The target is the bacterial large ribosomal subunit protein uL22. Its sequence is: MQATAILKYIHLSPQKGRLVADQIRGLPVAQALEVLQFSGKKAAGPLRKAVESAIANAEHNEGADVDELRIASVCVDHGPTTKRWRARAKGRVARIKKRTSHITVTVSDVEKASSKKAETGKDKQENK

The site is a mostly helical surface that mixes hydrophobic side chains with charged and polar ones. The binder is a nanobody, numbered sequentially along its chain, as is the target. It starts as: EVQLVESGGGLVQAGGSLRLSCVASGIIDDTHTLAWYRQPPGNERDWVATIFRKFTLYADSVKGRFTVSRDNAKNTLYLQMNSLEPEDTATYYCWDWDRRIWGQGTLVTVSS

The two are predicted to dock like this:
């Protein structure tokens, strides 16, 4: 089974988000959260919240065992740049150039390529 | 500035139990992701357990033996450690991810 969480309009460039997303793809959710906890990258916070929301959705909607969940996919897509479409907000001229991202995290208890887990040299907690 | 202070460490026999506390000087609540880490002598800091919302996650090495919990009224994070083994000997640290702060640590020694 799978569960997904989408966090939209995150103030984060998609390129920076994808770098961190690559570090957690395929990991058990516990390890993914650990990687995000040690990351000094700006994207770690939003990605953590997305993973946490996906876990909550899996438990709430499917009754999933959190200990069996893995990061099945992580996508960081370009969201709107909020500069021009806010110019018509009356009383406000939206001059701010804020790139946004949409973060989609899917968790699953199906073992896809799990025989290789994070032991293929992707265990980066030692990257202090 | 918020500080985290661990306590409850000490010397315990293998098979014994110990309960660690981490008191925050600021508010912690269900919106905070909190964790326990440990650093065995001469080794790097290892993840032990995480709590966020109503969910708890554990490293495989402690699953079934350790329980993380929190008391938001007391701004305190707990780690109940049962069936302790000599390999659990380490300095245990609490971590507040949202504030990105560590406690100073509390030493747990498990003798055989």

All structures and effects on binding described here are computed predictions, not laboratory measurements. At the start, the binder's CDR1 hydrogen bonds to target R48, K49 and E52, and CDR2 reaches from target A30 to E59 and V66. CDR3 meets target L36, Q37, R48 and K49, while framework residues Y37 and W47 cover target A30, E34, Q37 and F38.

Round 1 tries L57W in CDR2, where the leucine packs against target A30 and V66. The result is a predicted loss. The variant has no reliable placement on the target, perhaps because an indole is too bulky for this small hydrophobic patch.

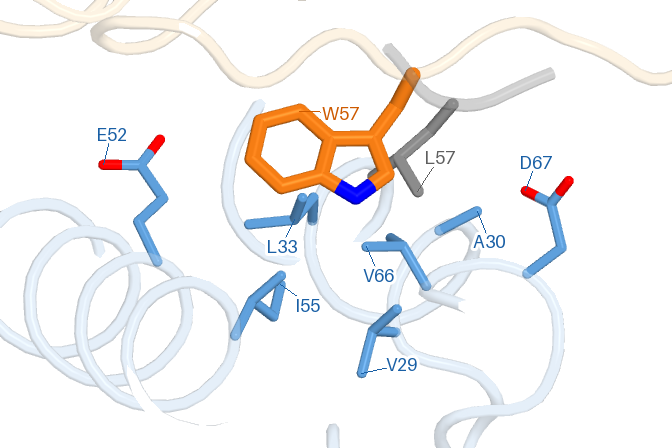
L57W near target A30, L33 and V66, with the old side chain in gray, the new one in orange and target residues in blue. These views use one predicted model apiece and draw its polar contacts as dashes; the description keeps to bonds found in a majority of the models.

Round 2 makes R53F in CDR2. The arginine hydrogen bonds to target S53 and rests on A56. The change is predicted to destabilize the complex, and the binding arrangement becomes uncertain. Phenylalanine gives up the hydrogen bond, and its rigid ring may fit poorly against the helix.

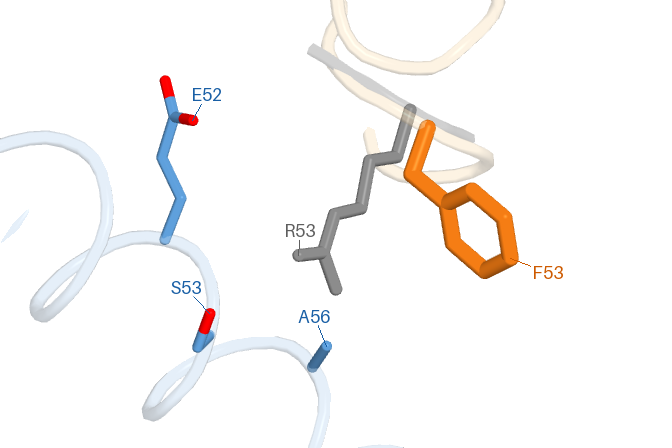
R53F beside target E52, S53 and A56.

Round 3 tests W97L in CDR3, whose tryptophan lies against target L36, Q37 and R48. Predicted binding is essentially unchanged, and the starting design is kept. Leucine still touches target Q37 and R48 but not L36, and binder T33 stops packing on target R48. A smaller hydrophobic group seems adequate in this setting.

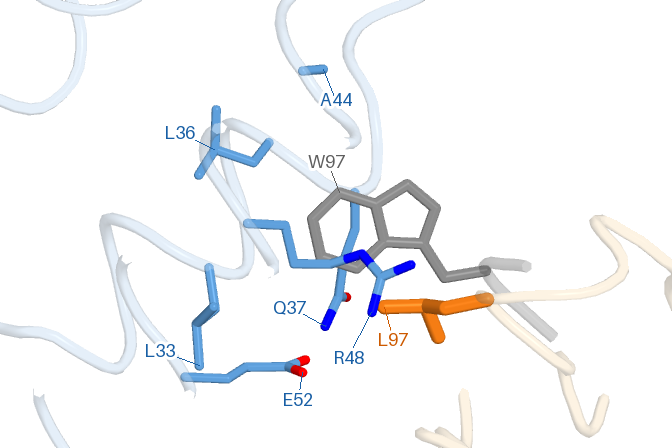
W97L with target L36, Q37 and R48.

Round 4 replaces the leucine over target A30 and V66 through L57M. A loss is predicted, with no dependable pose. Methionine is close to leucine in size, so shape or rigidity probably matters here as well as bulk.

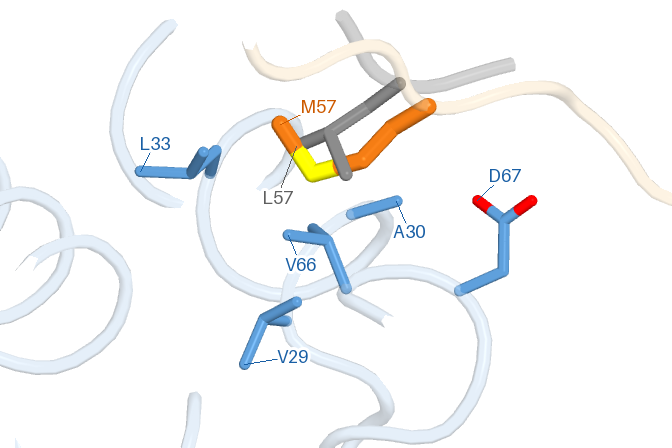
L57M near target A30, L33 and V66.

Round 5 introduces W95S in CDR3, removing a ring that packs on target Q37. This brings a predicted gain and becomes the best design so far. The serine makes no lasting target contact. Binder W97 now reaches target L33, while binder Y37 loses its hydrogen bond to target Q37 and binder T33 its packing on target R48. Removing the ring may give W97 room to settle.

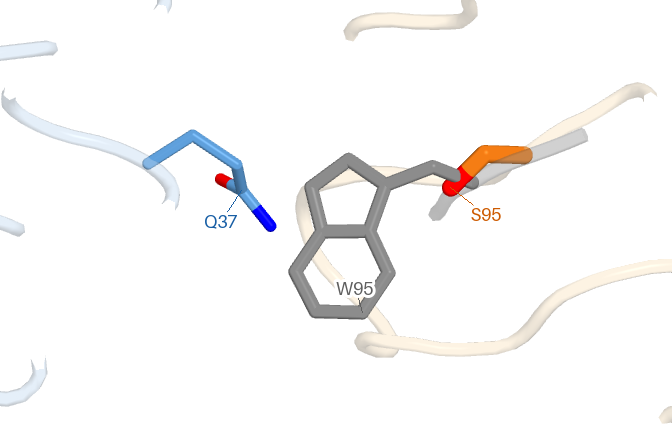
W95S next to target Q37.

Round 6 combines T33A in CDR1 with L57I. The threonine hydrogen bonds to target R48 and E52, and the leucine touches target A30 and V66. Together they are predicted to destabilize the complex. Alanine only grazes its two former partners, and isoleucine keeps target A30 but trades V66 for L33. Either the missing hydroxyl or the shifted packing could be responsible.

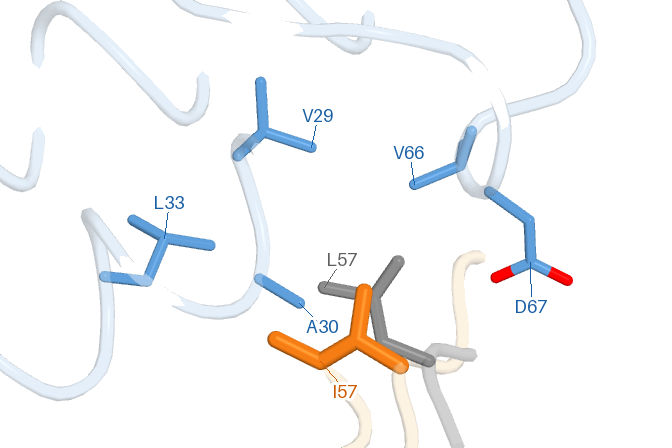
L57I among target A30, L33 and V66.

Round 7 pairs T31M in CDR1 with D98Y in CDR3. The backbone of T31 hydrogen bonds to target K49, and D98 forms salt bridges with target R48 and K49. The predicted loss is large, and no trustworthy pose emerges. Removing the negative charge beside two basic residues is a plausible cause, though the methionine may contribute.

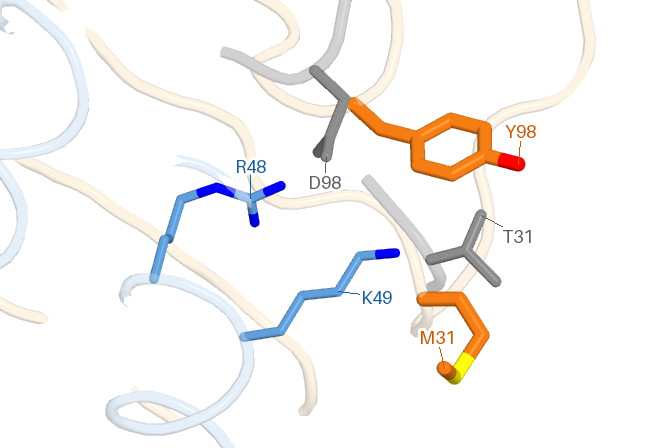
D98Y and T31M with target R48 and K49.

Round 8 makes R53L and F55V in CDR2. The arginine contacts target S53 and A56, and the phenylalanine spreads over target A56, E59 and V66. The pair is predicted to stabilize the complex greatly and joins W95S in the best design so far. Leucine only brushes target E52 and A56, while valine packs on target I55 and A56. Binder T33 gains packing on target E52 and binder K63 on target D67, although binder K54 loses its salt bridge to target E59. Smaller aliphatic side chains may let the loop sit more comfortably on the helix, but neither change can be credited alone.

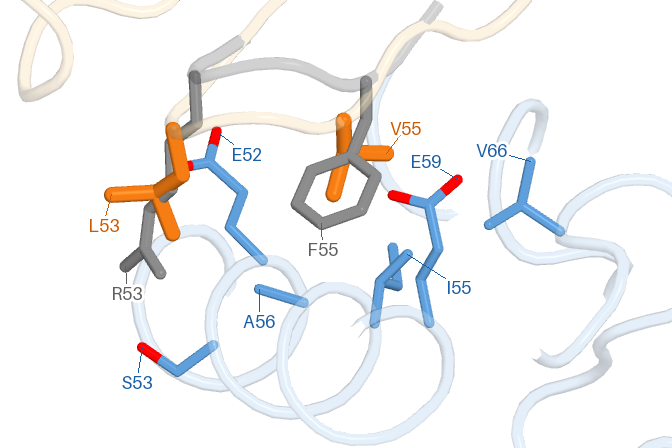
F55V and R53L along target E52, S53, I55, A56 and E59.

Round 9 tests F52Q and L57Y, both in CDR2. The phenylalanine packs on target L33, E52 and I55, and the leucine on target A30 and V66. A large predicted loss follows, and the binder cannot be placed with confidence. Both changes bring polar groups to largely hydrophobic contacts, which may be costly.

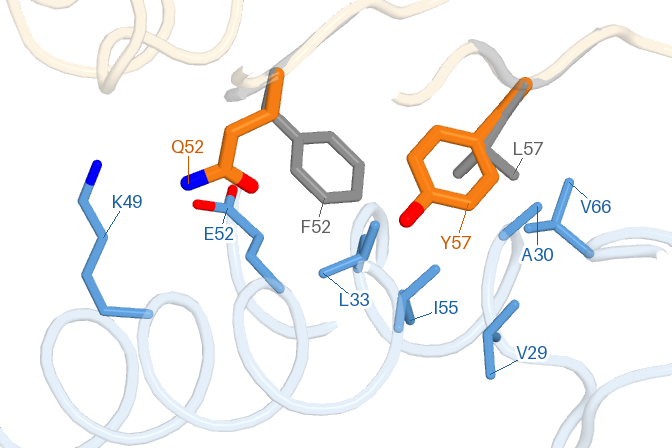
F52Q and L57Y laid onto the earlier design's pose, near target A30, L33, E52, I55 and V66.

Round 10 changes H32Y and L34M in CDR1, where neither original residue touches the target consistently. They give a predicted gain, and both enter the best design so far. The new residues make no consistent target contact either, so the interface does not explain the result. An effect on the loop's shape is possible.

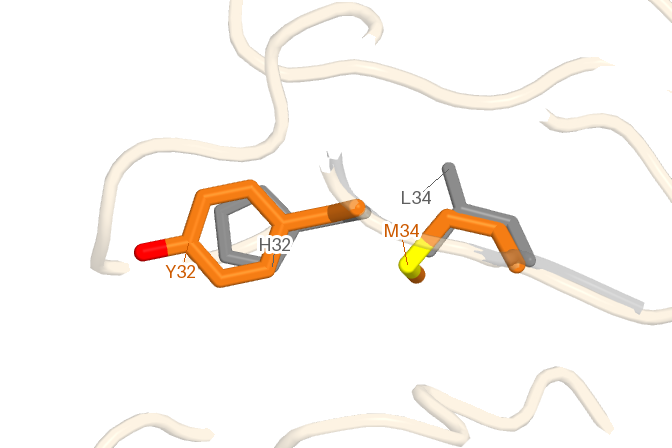
H32Y and L34M, with no target residue close enough to be drawn.

Round 11 applies L53R and V55Y to two residues that now both rest on target A56. This is predicted to destabilize the complex severely. Arginine scarcely reaches target S53 and A56, while tyrosine packs on target A56 and E59. Binder T31 loses its backbone bond to target K49, and binder F52 loses target L33. The larger pair may push the neighboring contacts out of position.

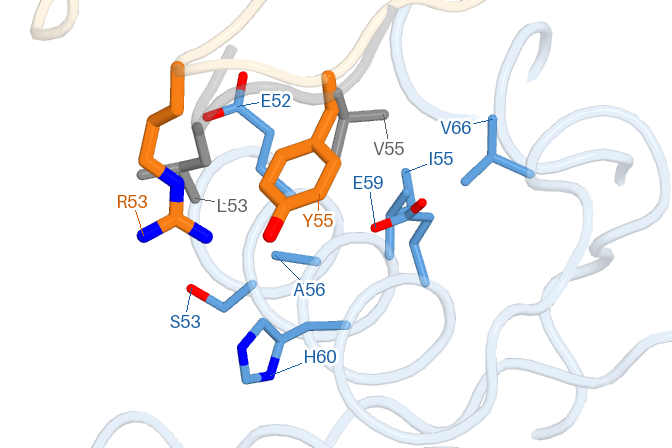
V55Y and L53R with target S53, A56 and E59.

Round 12 tries T33S with F52Y. The threonine hydrogen bonds to target R48 and E52 and also packs on E52, while the phenylalanine touches target L33, E52 and I55. Predicted binding suffers a large loss. Serine keeps the hydrogen bonds but not the packing, and tyrosine retains only target E52. Binder L57 also leaves target A30, and a hydrogen bond from binder R100 to the backbone of target Q37 disappears. The missing methyl, the added hydroxyl or both apparently disturb a close fit.

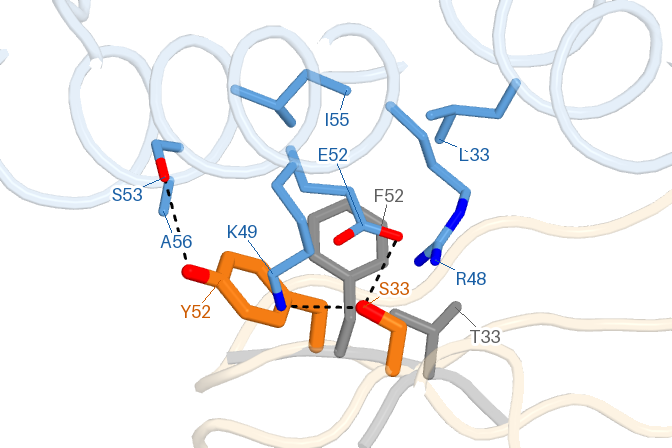
T33S and F52Y near target L33, R48, E52 and I55.

Round 13 makes R100T in CDR3, replacing the arginine that hydrogen bonds to the backbone of target Q37. On its own, it is predicted to destabilize the complex strongly. Threonine has no stable target contact, and the backbone hydrogen bond between binder W97 and target Q37 goes too. Arginine's long hydrogen bond donor probably helps hold CDR3 in place.

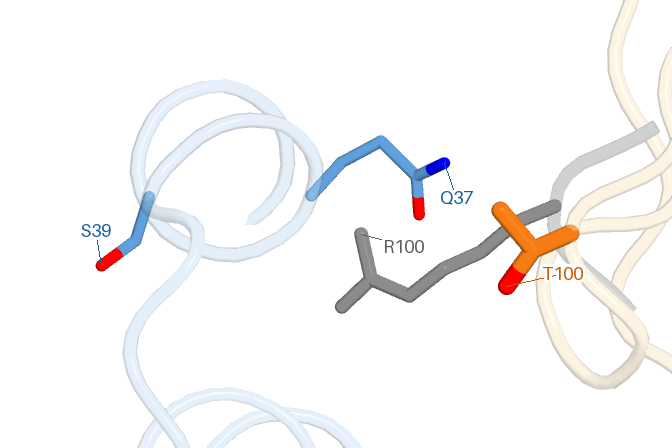
R100T near target Q37 and S39.

Round 14 tests D98S, at the aspartate paired with target R48 and K49. The outcome is a predicted loss. Serine makes only marginal contact with target R48, and new packing of binder V55 on target I55 does not compensate. With round 7, this suggests that the negative charge matters and a small polar group is no substitute.

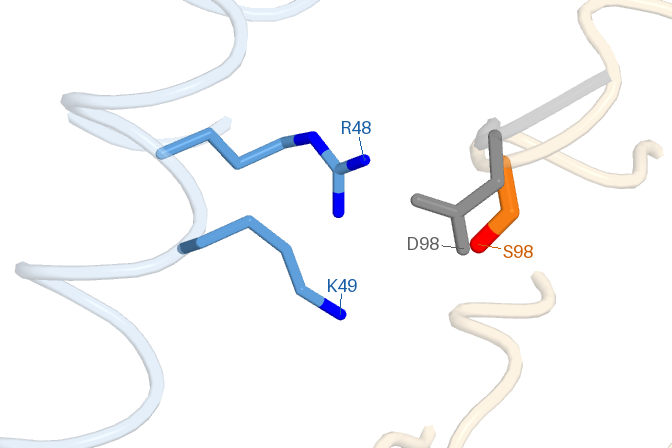
D98S beside target R48 and K49.

Round 15 combines F52I and V55F. F52 sits on target L33, E52 and I55, and V55 on target A56. The complex is predicted to be destabilized considerably, with no well-defined pose. Isoleucine may not fill the space of the flat ring, while phenylalanine may crowd position 55, and the two effects cannot be separated.

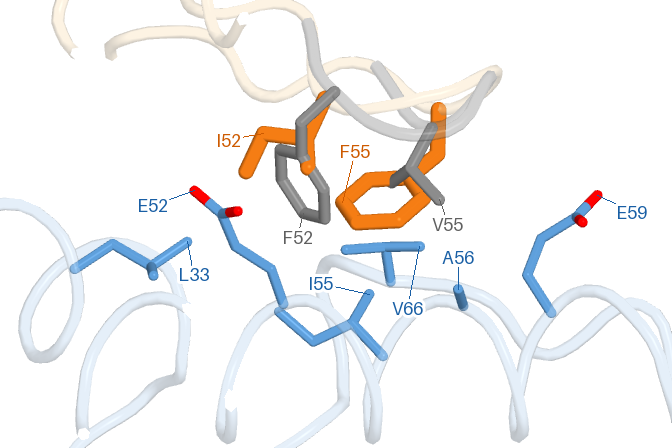
V55F and F52I with target L33, E52, I55 and A56.

Round 16 introduces L53H and V55N in place of the aliphatic pair on target A56. The prediction is a large loss. Histidine has no persistent target contact, while asparagine packs on target A56 and hydrogen bonds to E59. That new bond is evidently not enough, perhaps because the alanine's methyl group suits nonpolar neighbors.

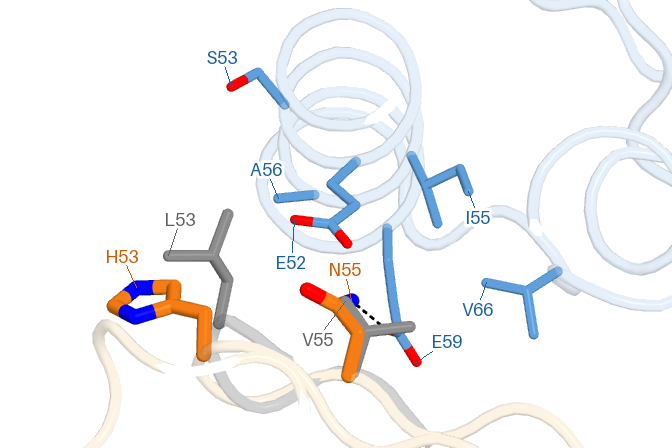
V55N and L53H near target A56 and E59.

Round 17 joins V55F with W97L. The valine touches target A56, and the tryptophan packs on target L33, Q37 and R48, with a backbone hydrogen bond to Q37. This gives a large predicted loss. Phenylalanine extends to target E59 and V66, but binder L53 comes off target A56. Leucine loses target L33 and its backbone bond moves to R48, while binder R100 releases target Q37. W97L was neutral in round 3, which casts suspicion on V55F, although W97 has since acquired contacts that may make it harder to replace.

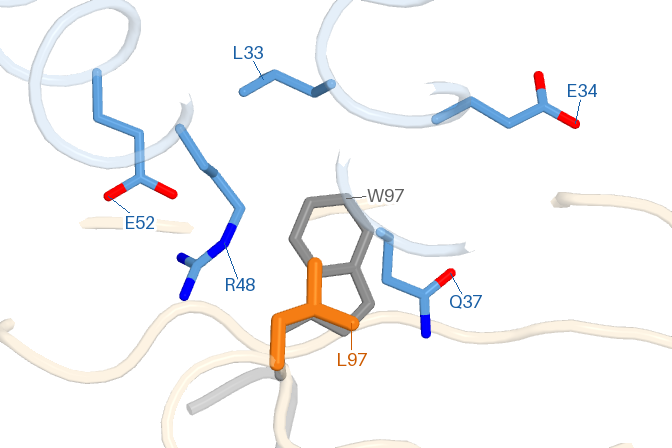
W97L with target L33, Q37 and R48.

Round 18 makes F52L and R100E. The phenylalanine contacts target L33, E52 and I55, and the arginine bonds to the backbone of target Q37. These changes are predicted to destabilize the complex sharply. Leucine keeps only target E52, and glutamate hardly touches target Q37. Binder V55 gains target E59 and V66, but binder T33 loses its hydrogen bond to target R48. Glutamate cannot donate a hydrogen bond as arginine does, which fits round 13, though the reduced packing at position 52 may also count.

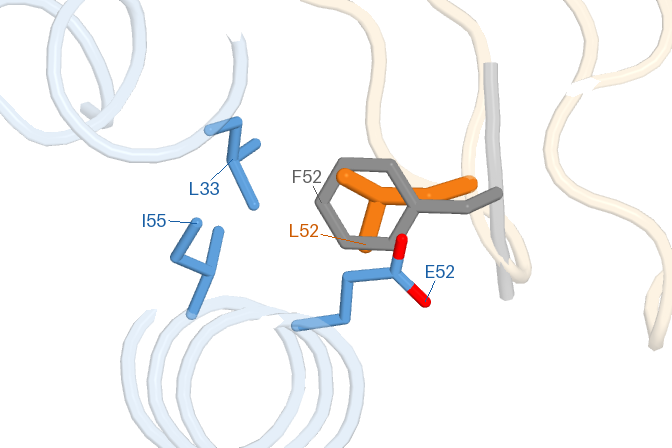
F52L among target L33, E52 and I55.

The best design overall comes from round 10 and carries H32Y, L34M, R53L, F55V and W95S. It shows a large predicted gain over the start, with a confidently modelled interface. Its sequence is: EVQLVESGGGLVQAGGSLRLSCVASGIIDDTYTMAWYRQPPGNERDWVATIFLKVTLYADSVKGRFTVSRDNAKNTLYLQMNSLEPEDTATYYCSDWDRRIWGQGTLVTVSS

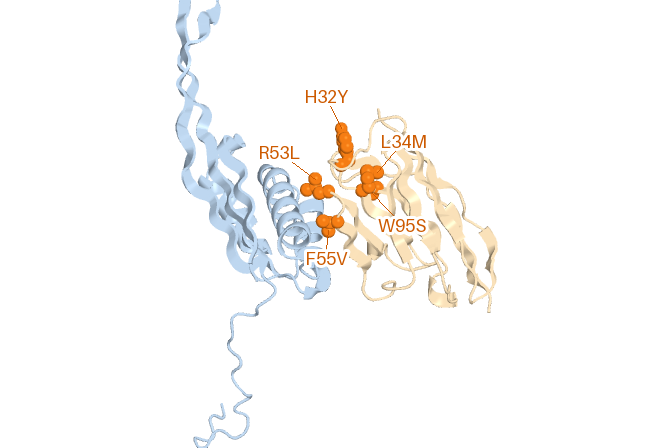
The whole final complex, with the target in pale blue, the binder in pale orange and side chains that differ from the start as orange spheres.

For this target, the predictions favor a fitted hydrophobic surface with polar anchors. In CDR2, they favor phenylalanine at 52 against target L33, E52 and I55, leucine at 57 over target A30 and V66, and leucine and valine together at 53 and 55 on target A56. The anchors are binder T33 bonding to target R48 and E52, an acidic residue at 98 facing target R48 and K49, and arginine at 100 reaching the backbone of target Q37. Binder W97 packs across target L33, Q37 and R48, with a small residue favored at nearby 95. Binder Y32 and M34 are favored as a pair despite lacking steady contact. Framework residues Y37, W47, K63 and W102 complete the modelled interface at target A30, E34, F38 and D67, but are untested.

The predictions argue against aromatic or polar replacements for the pair at 53 and 55, even near-sized substitutes for L57, and removal of D98 or R100. Replacing T33 or F52 also looks risky, though each is only changed alongside another residue. Extra contacts with target E59 are no sign of progress, since several variants that make them are predicted to bind much more weakly.